Researcher: The target is a MarR family DNA-binding transcriptional regulator from Balneolaceae.

Target sequence: MSTATATATDQNIWQELRDNICETEVWLRTTLKDFLEEYGITQQQFNILRILRDANNEPMSTKEIKAKMIDKNSDASRLVDRLVDKELVRKRQSPEDGRLIQVFINYEGIKLLAKIDDKLHELDDQFELLSEDEAEQLNALLEKVRV

Starting minibinder: SKELARNLKELIKTTKEFMKLEAKKGDKASIKDLDNYLFDNVSFAAKGLAVEFRFFIVARHPGDKISIKKLSRILSEFQKEVEARL

Backbone model:
Amino acid sequence: MSTATATATDQNIWQELRDNICETEVWLRTTLKDFLEEYGITQQQFNILRILRDANNEPMSTKEIKAKMIDKNSDASRLVDRLVDKELVRKRQSPEDGRLIQVFINYEGIKLLAKIDDKLHELDDQFELLSEDEAEQLNALLEKVRV
Amino acid sequence: SKELARNLKELIKTTKEFMKLEAKKGDKASIKDLDNYLFDNVSFAAKGLAVEFRFFIVARHPGDKISIKKLSRILSEFQKEVEARL
């Protein structure tokens, strides 16, 4: 009756797809966490620093930061406060609306990003096991299922 | 845009003020001190452009100290790049 595929026969192909996506996400999240531990920040804090870098000369409120986060359930205000405590960002009230708080990356935050970016390509080594054609196809398929 | 041009003018003026103050102390300045000076002394509207300028510096200069001469050159390069966007 049962074989090594018994658990696989308990799943249809769509359930297997969900399981593989979830397992891959867990693997990637753990890999990023381990990588970022050397730099003393969490993945969500790193994501905020990248959002601030990508905004260029546009100031960002915590609401705008939250809108750009991959994890929409994140508490952007609390995460920003942690980055302020680490002296990687600064907050400033808008002169036009004192309730609107803008977030600015500072020099130490910029240096930390540059240091991480210098080594960030090492995470891509795992994905380079795929050909460029395979990666392009996978990206398209993943986007298709989120429509 | 008119706002970008105004913010650039303010950033250049404020950076030149910093360079003048630091030149009295020696030929090198701390980039961290520049960061703090710009954050404290540019208007709110110009703070974003000032952040962009610090990214521009970090991309072109390793280390925490920079000569006033090199900082002046990098500022001029930044000015030209921003003006190309106007």

Modeller: All structures and binding effects here are computed estimates that experiments would have to confirm.

Researcher: Does D35A weaken or strengthen the binder's grip on the target?

Modeller: It greatly weakens the predicted grip, leaving no reliable pose. Asp35, in the binder's second helix, forms a salt bridge with target Arg90, hydrogen-bonds to the backbone of Tyr107, and rests against Asn106 and Tyr107. Alanine's methyl group can supply neither polar bond, which probably explains the loss.

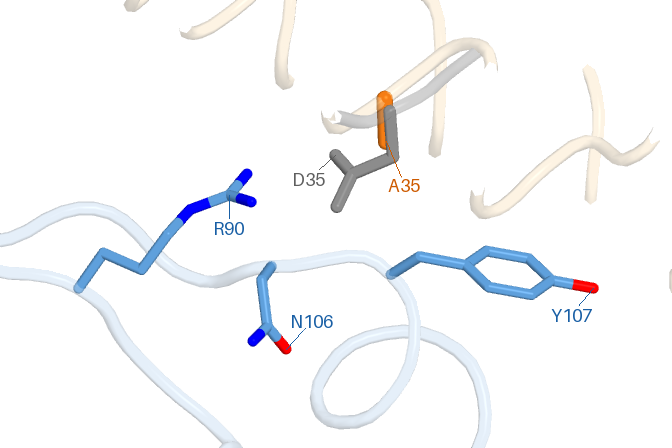
D35A laid onto the earlier pose near target Arg90, Asn106 and Tyr107, with the old side chain gray, the new one orange and target residues blue. Each close-up shows one of several predicted models, with close polar atoms joined by dashes; the description keeps to bonds found in a majority of the models.

Researcher: Does F39W strengthen the binder's hold?

Modeller: Yes, predicted binding strengthens, and this becomes the best design so far. Phe39, also in the second helix, lies against target Arg90, Arg92 and Phe104. Tryptophan keeps the same partners, so its broader ring may simply cover the arginine side chains and the target's aromatic ring more fully.

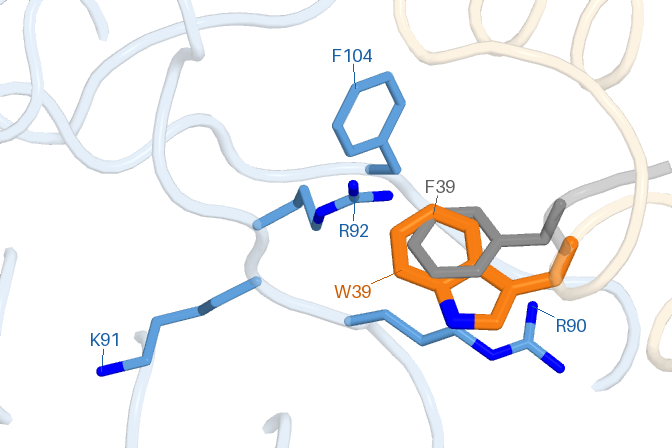
F39W beside target Arg90, Lys91, Arg92 and Phe104.

Researcher: What does G48Y do to binding?

Modeller: It sharply weakens predicted binding, and the mutation is dropped. Gly48, in the binder's third helix, only grazes target Asn57 and Phe104. Tyrosine adds a large ring there, but this variant has no dependable pose, so the contacts cannot show what goes wrong.

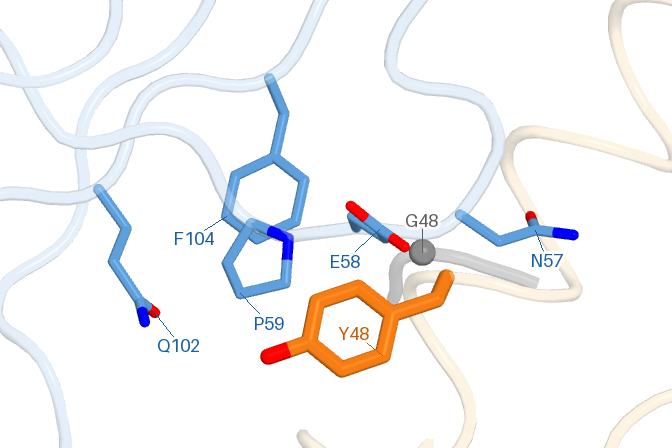
G48Y with target Asn57, Glu58, Pro59, Gln102 and Phe104.

Researcher: Is the grip weaker or stronger with K47V?

Modeller: Weaker in the prediction, so Lys47 stays. This third-helix lysine leans on target Phe104, with its positive charge close to that of Arg92. Valine removes the repulsion and touches both residues, while binder Trp39 gains a backbone hydrogen bond to Arg92. Those contacts don't explain the decline, though valine's branching near the backbone generally suits helices poorly.

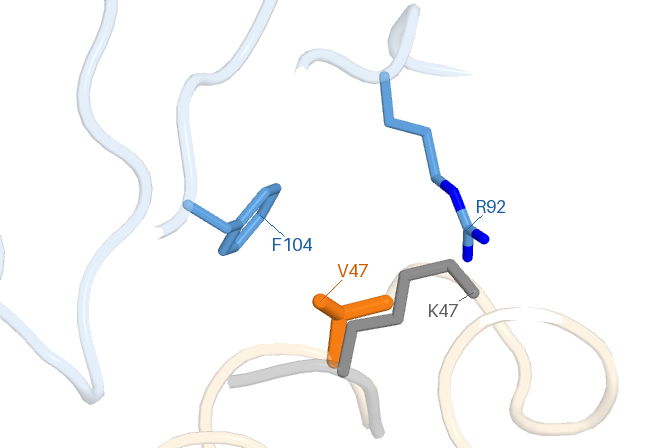
K47V next to target Arg92 and Phe104.

Researcher: Do E52L, G63N and D64E together tighten the hold?

Modeller: No, predicted binding gets much weaker, with no convincing pose, and none is kept. Glu52, in the binder's third helix, skims target Asn56 and Asn57. In the following loop, Gly63 brushes target Tyr107 and Asp64 hydrogen-bonds to it. Lengthening the acid could misplace that bond, and replacing glycine could strain the loop, but no single mutation can be blamed.

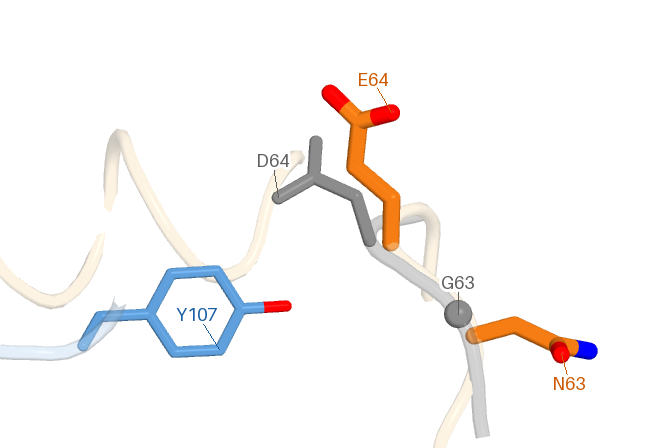
D64E and G63N laid onto the earlier pose beside target Tyr107.

Researcher: What do F44S and K47Y do to binding?

Modeller: They lower the computed binding substantially, so both are discarded. Phe44, in the binder's third helix, spreads across target Arg92, Ser94, Pro95, Gln102 and Phe104, whereas serine reaches only Pro95. Binder Tyr47 still meets Phe104, but binder Val51 loses touch with it. Giving up the ring at 44 is a plausible cause, although its effect isn't isolated.

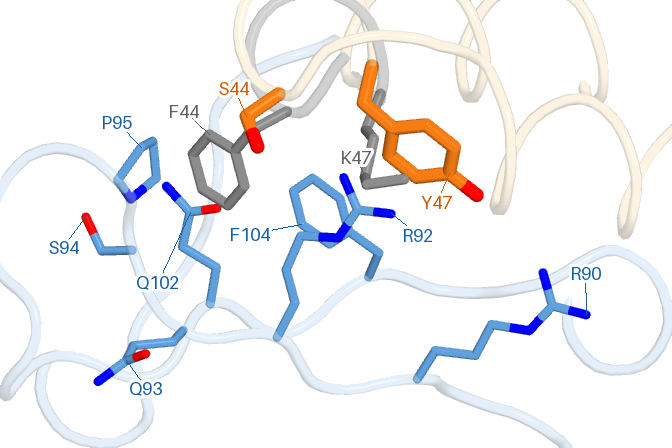
F44S and K47Y with target Arg90, Arg92, Gln93, Ser94, Pro95, Gln102 and Phe104.

Researcher: Does I31F loosen or tighten the grip?

Modeller: It is predicted to loosen it considerably, so Ile31 remains. Both isoleucine and phenylalanine at this second-helix position sit against target Tyr107, so the contacts offer no explanation. Perhaps the rigid ring fits the available space less well than the compact aliphatic chain.

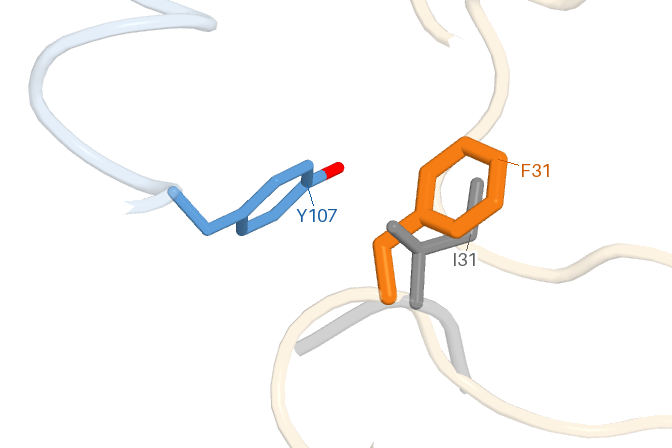
I31F against target Tyr107.

Researcher: Does combining D35T, N36R and D64R strengthen the hold?

Modeller: No, expected binding falls steeply, no trustworthy pose emerges, and the set is dropped. Binder Asp35 and Asn36 both bond to target Arg90. Threonine removes the negative charge, and arginine at 36 would bring a positive one near Arg90. D64R also replaces a hydrogen-bonding partner of target Tyr107. Any of these could contribute.

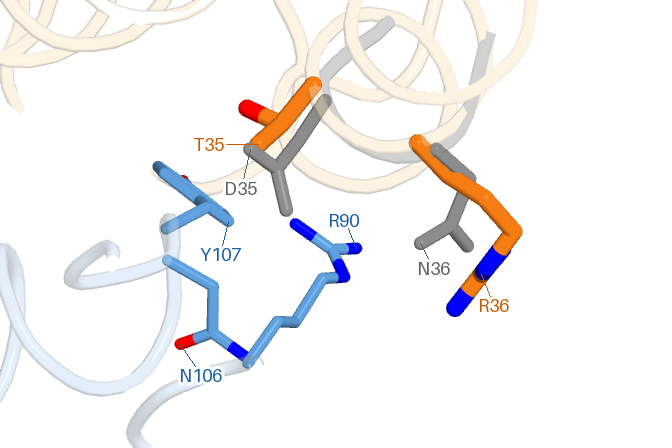
D35T and N36R laid onto the earlier pose near target Arg90, Asn106 and Tyr107.

Researcher: What happens to binding with V51F?

Modeller: Predicted binding becomes far weaker and the pose uncertain, so valine stays. Val51, in the binder's third helix, nestles against target Phe104. A much larger side chain may crowd this spot and keep the helix from seating.

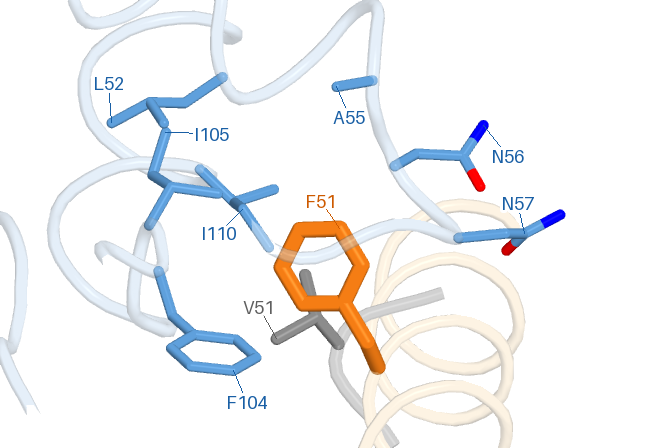
V51F among target Leu52, Ala55, Asn56, Asn57, Phe104, Ile105 and Ile110.

Researcher: Do S30N and K47Q weaken or strengthen the grip?

Modeller: They strengthen the predicted grip, and both join Trp39 in the best design so far. Binder position 30 has no lasting target contact with either residue. Gln47 keeps lysine's contact with target Phe104 without placing a positive charge near Arg92. Binder Trp39 gains a backbone hydrogen bond to Arg92, and binder Arg54 now touches target Ile110.

Valine at 47 also removed the charge and brought that hydrogen bond, so those changes alone are insufficient. Glutamine's polar, helix-friendly chain may fit better, but S30N could share the credit.

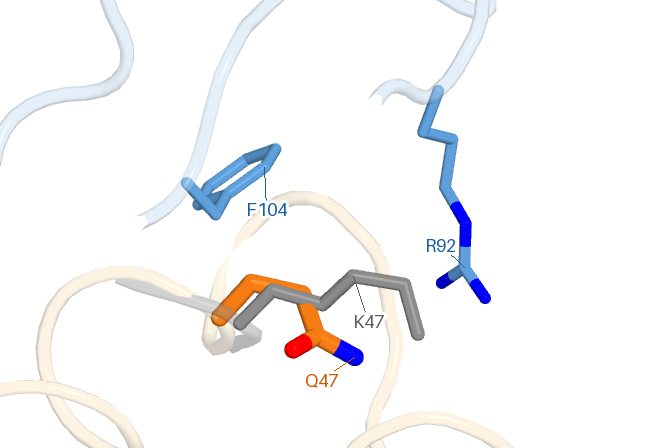
K47Q beside target Arg92 and Phe104.

Researcher: Do K32A, D35E and F44I improve the hold?

Modeller: No, modelled binding gets far weaker, and none is carried forward. Binder Ala32 still touches target Tyr107, and Glu35 preserves the bonds to Arg90 and the Tyr107 backbone. Binder Ile44 keeps target Arg92, Pro95 and Gln102 but loses Ser94 and Phe104. Elsewhere, binder Leu49 and Phe55 pick up target Asn57 and Leu113 respectively, while binder Arg54 leaves Arg90 and Ile110. Reduced coverage at 44 is again a suspect, though not singled out.

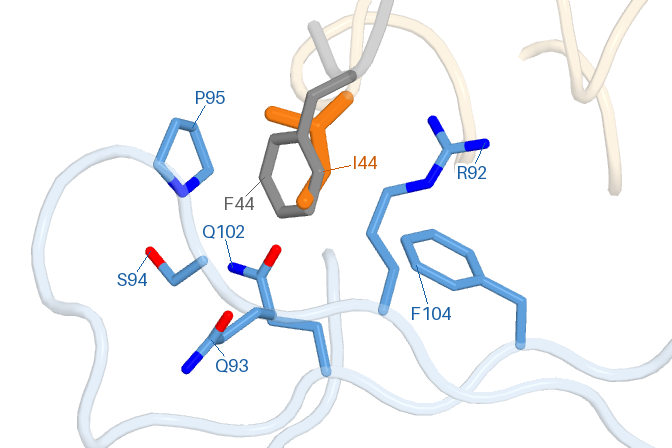
F44I with target Arg92, Gln93, Ser94, Pro95, Gln102 and Phe104.

Researcher: What do D35E, Q47A and F55L do to binding?

Modeller: They weaken predicted binding severely, with no credible pose, so the design is unchanged. Glutamate lengthens the binder's link to target Arg90, and alanine shortens the side chain meeting Phe104. Leucine replaces the third-helix ring that lies against target Arg53, Ile105 and Ile110. Glu35 made its bonds in the previous variant, so thinner packing may matter, but the causes can't be separated.

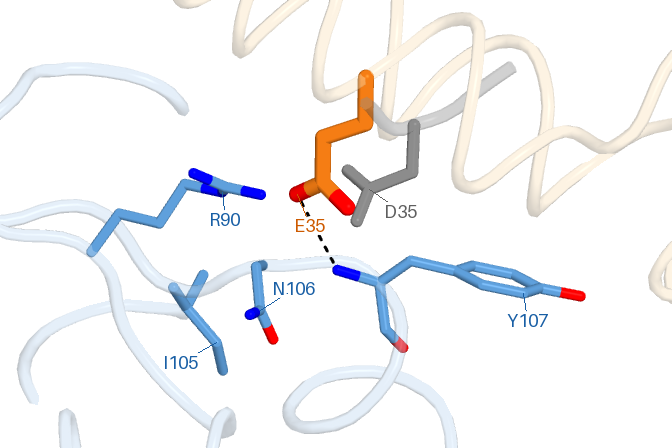
D35E near target Arg90, Ile105, Asn106 and Tyr107.

Researcher: With Asn30 and Gln47 in the binder, does G48Y weaken or strengthen the grip?

Modeller: Neither, the predicted grip is essentially unchanged, so Gly48 stays. Where glycine grazes target Asn57 and Phe104, tyrosine settles against the loop of Asn57, Glu58 and Pro59. The extra contact brings no clear gain, but the contrast with the earlier G48Y suggests that tolerance of this ring depends on the rest of the binder.

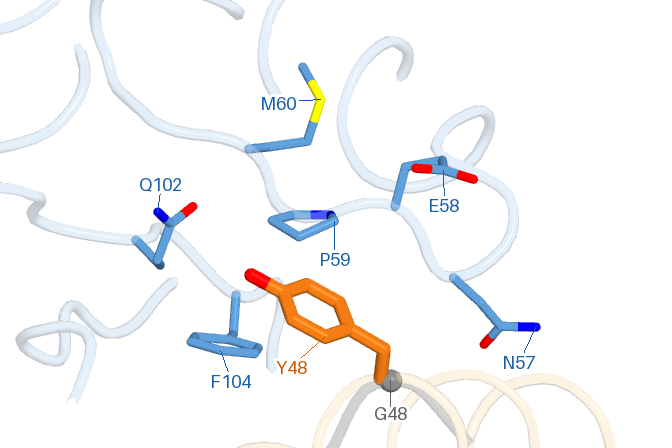
G48Y with target Asn57, Glu58, Pro59, Met60, Gln102 and Phe104.

Researcher: Does G63S strengthen the hold?

Modeller: No, computed binding stays roughly where it was, and glycine is retained. The binder's loop residue Gly63 now makes a backbone hydrogen bond to target Tyr107, whereas serine only brushes that residue. The bond seems dispensable.

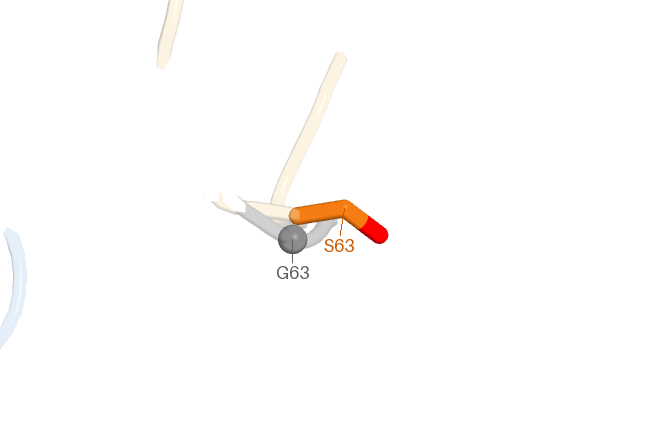
G63S, with no target residue close enough to draw.

Researcher: What does S76K do to binding?

Modeller: Nothing notable; predicted binding holds steady, and the mutation isn't adopted. Position 76, in the binder's fourth helix, has no persistent target contact as serine or lysine, so the added charge probably has little to act on.

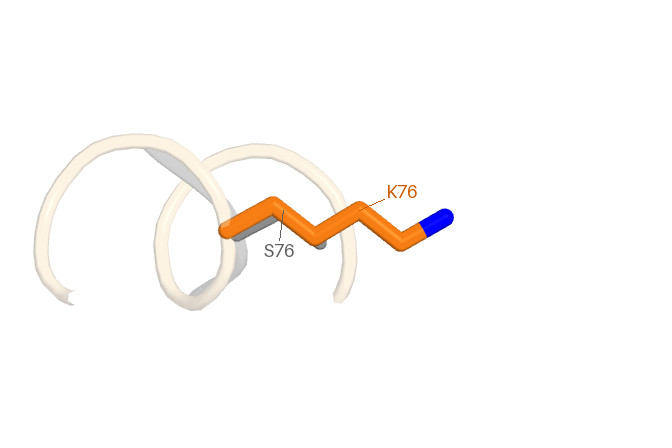
S76K, with no target residue near enough to show.

Researcher: Do G48Y, R54M and L86Q together weaken or strengthen the grip?

Modeller: They strengthen it in the prediction, and all are kept. Binder Tyr48 covers target Asn57, Glu58, Pro59 and Phe104. In the third helix, Arg54 touched target Ile110 but held a positive charge near Arg90; neutral Met54 lies against Tyr107 instead. The binder's terminal position 86 makes no stable target contact either way. Since G48Y alone changed little, relieving the repulsion with a hydrophobic side chain is a reasonable explanation, though R54M isn't isolated.

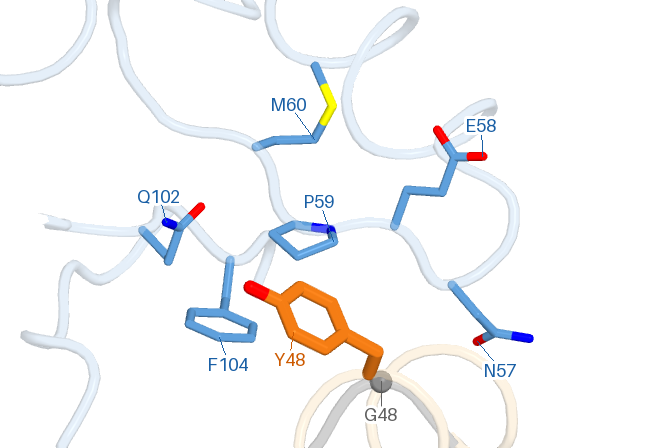
G48Y beside target Asn57, Glu58, Pro59, Met60, Gln102 and Phe104.

Researcher: Which design is best overall?

Modeller: That last variant, carrying S30N, F39W, K47Q, G48Y, R54M and L86Q. It is predicted to bind far better than the starting design, with a confidently modelled interface.

Final sequence: SKELARNLKELIKTTKEFMKLEAKKGDKANIKDLDNYLWDNVSFAAQYLAVEFMFFIVARHPGDKISIKKLSRILSEFQKEVEARQ

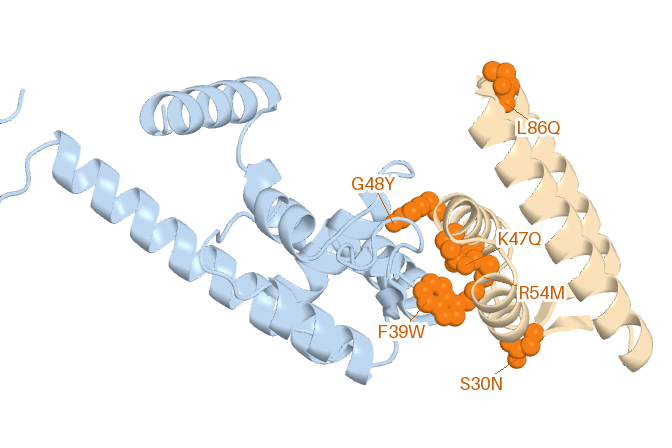
The final complex, with the target pale blue, the binder pale orange and side chains that differ from the start as orange spheres.

Researcher: What does this target want from a binder?

Modeller: The predictions favor an acidic anchor surrounded by well-fitted packing. Binder Asp35 links target Arg90 to the Tyr107 backbone, supported by hydrogen bonds from binder Asn36 to Arg90 and Asp64 to Tyr107. Broad rings suit the target's strand surface around Arg92 and Phe104, with tryptophan at binder position 39 and probably phenylalanine at 44. Binder Phe55 and Val58 cover the hydrophobic area around target Ile110. Near the target's arginines, the favored designs have uncharged Gln47 and Met54, though both arrived with other mutations. Tyrosine at binder position 48 can reach the target's Asn57 loop, but its effect depends on context.

The predictions argue against removing the acid at binder position 35, putting valine at 47, or swapping Ile31 or Val51 for phenylalanine. Less directly, they discourage shrinking the binder's rings at 44 and 55 or adding positive charge near target Arg90.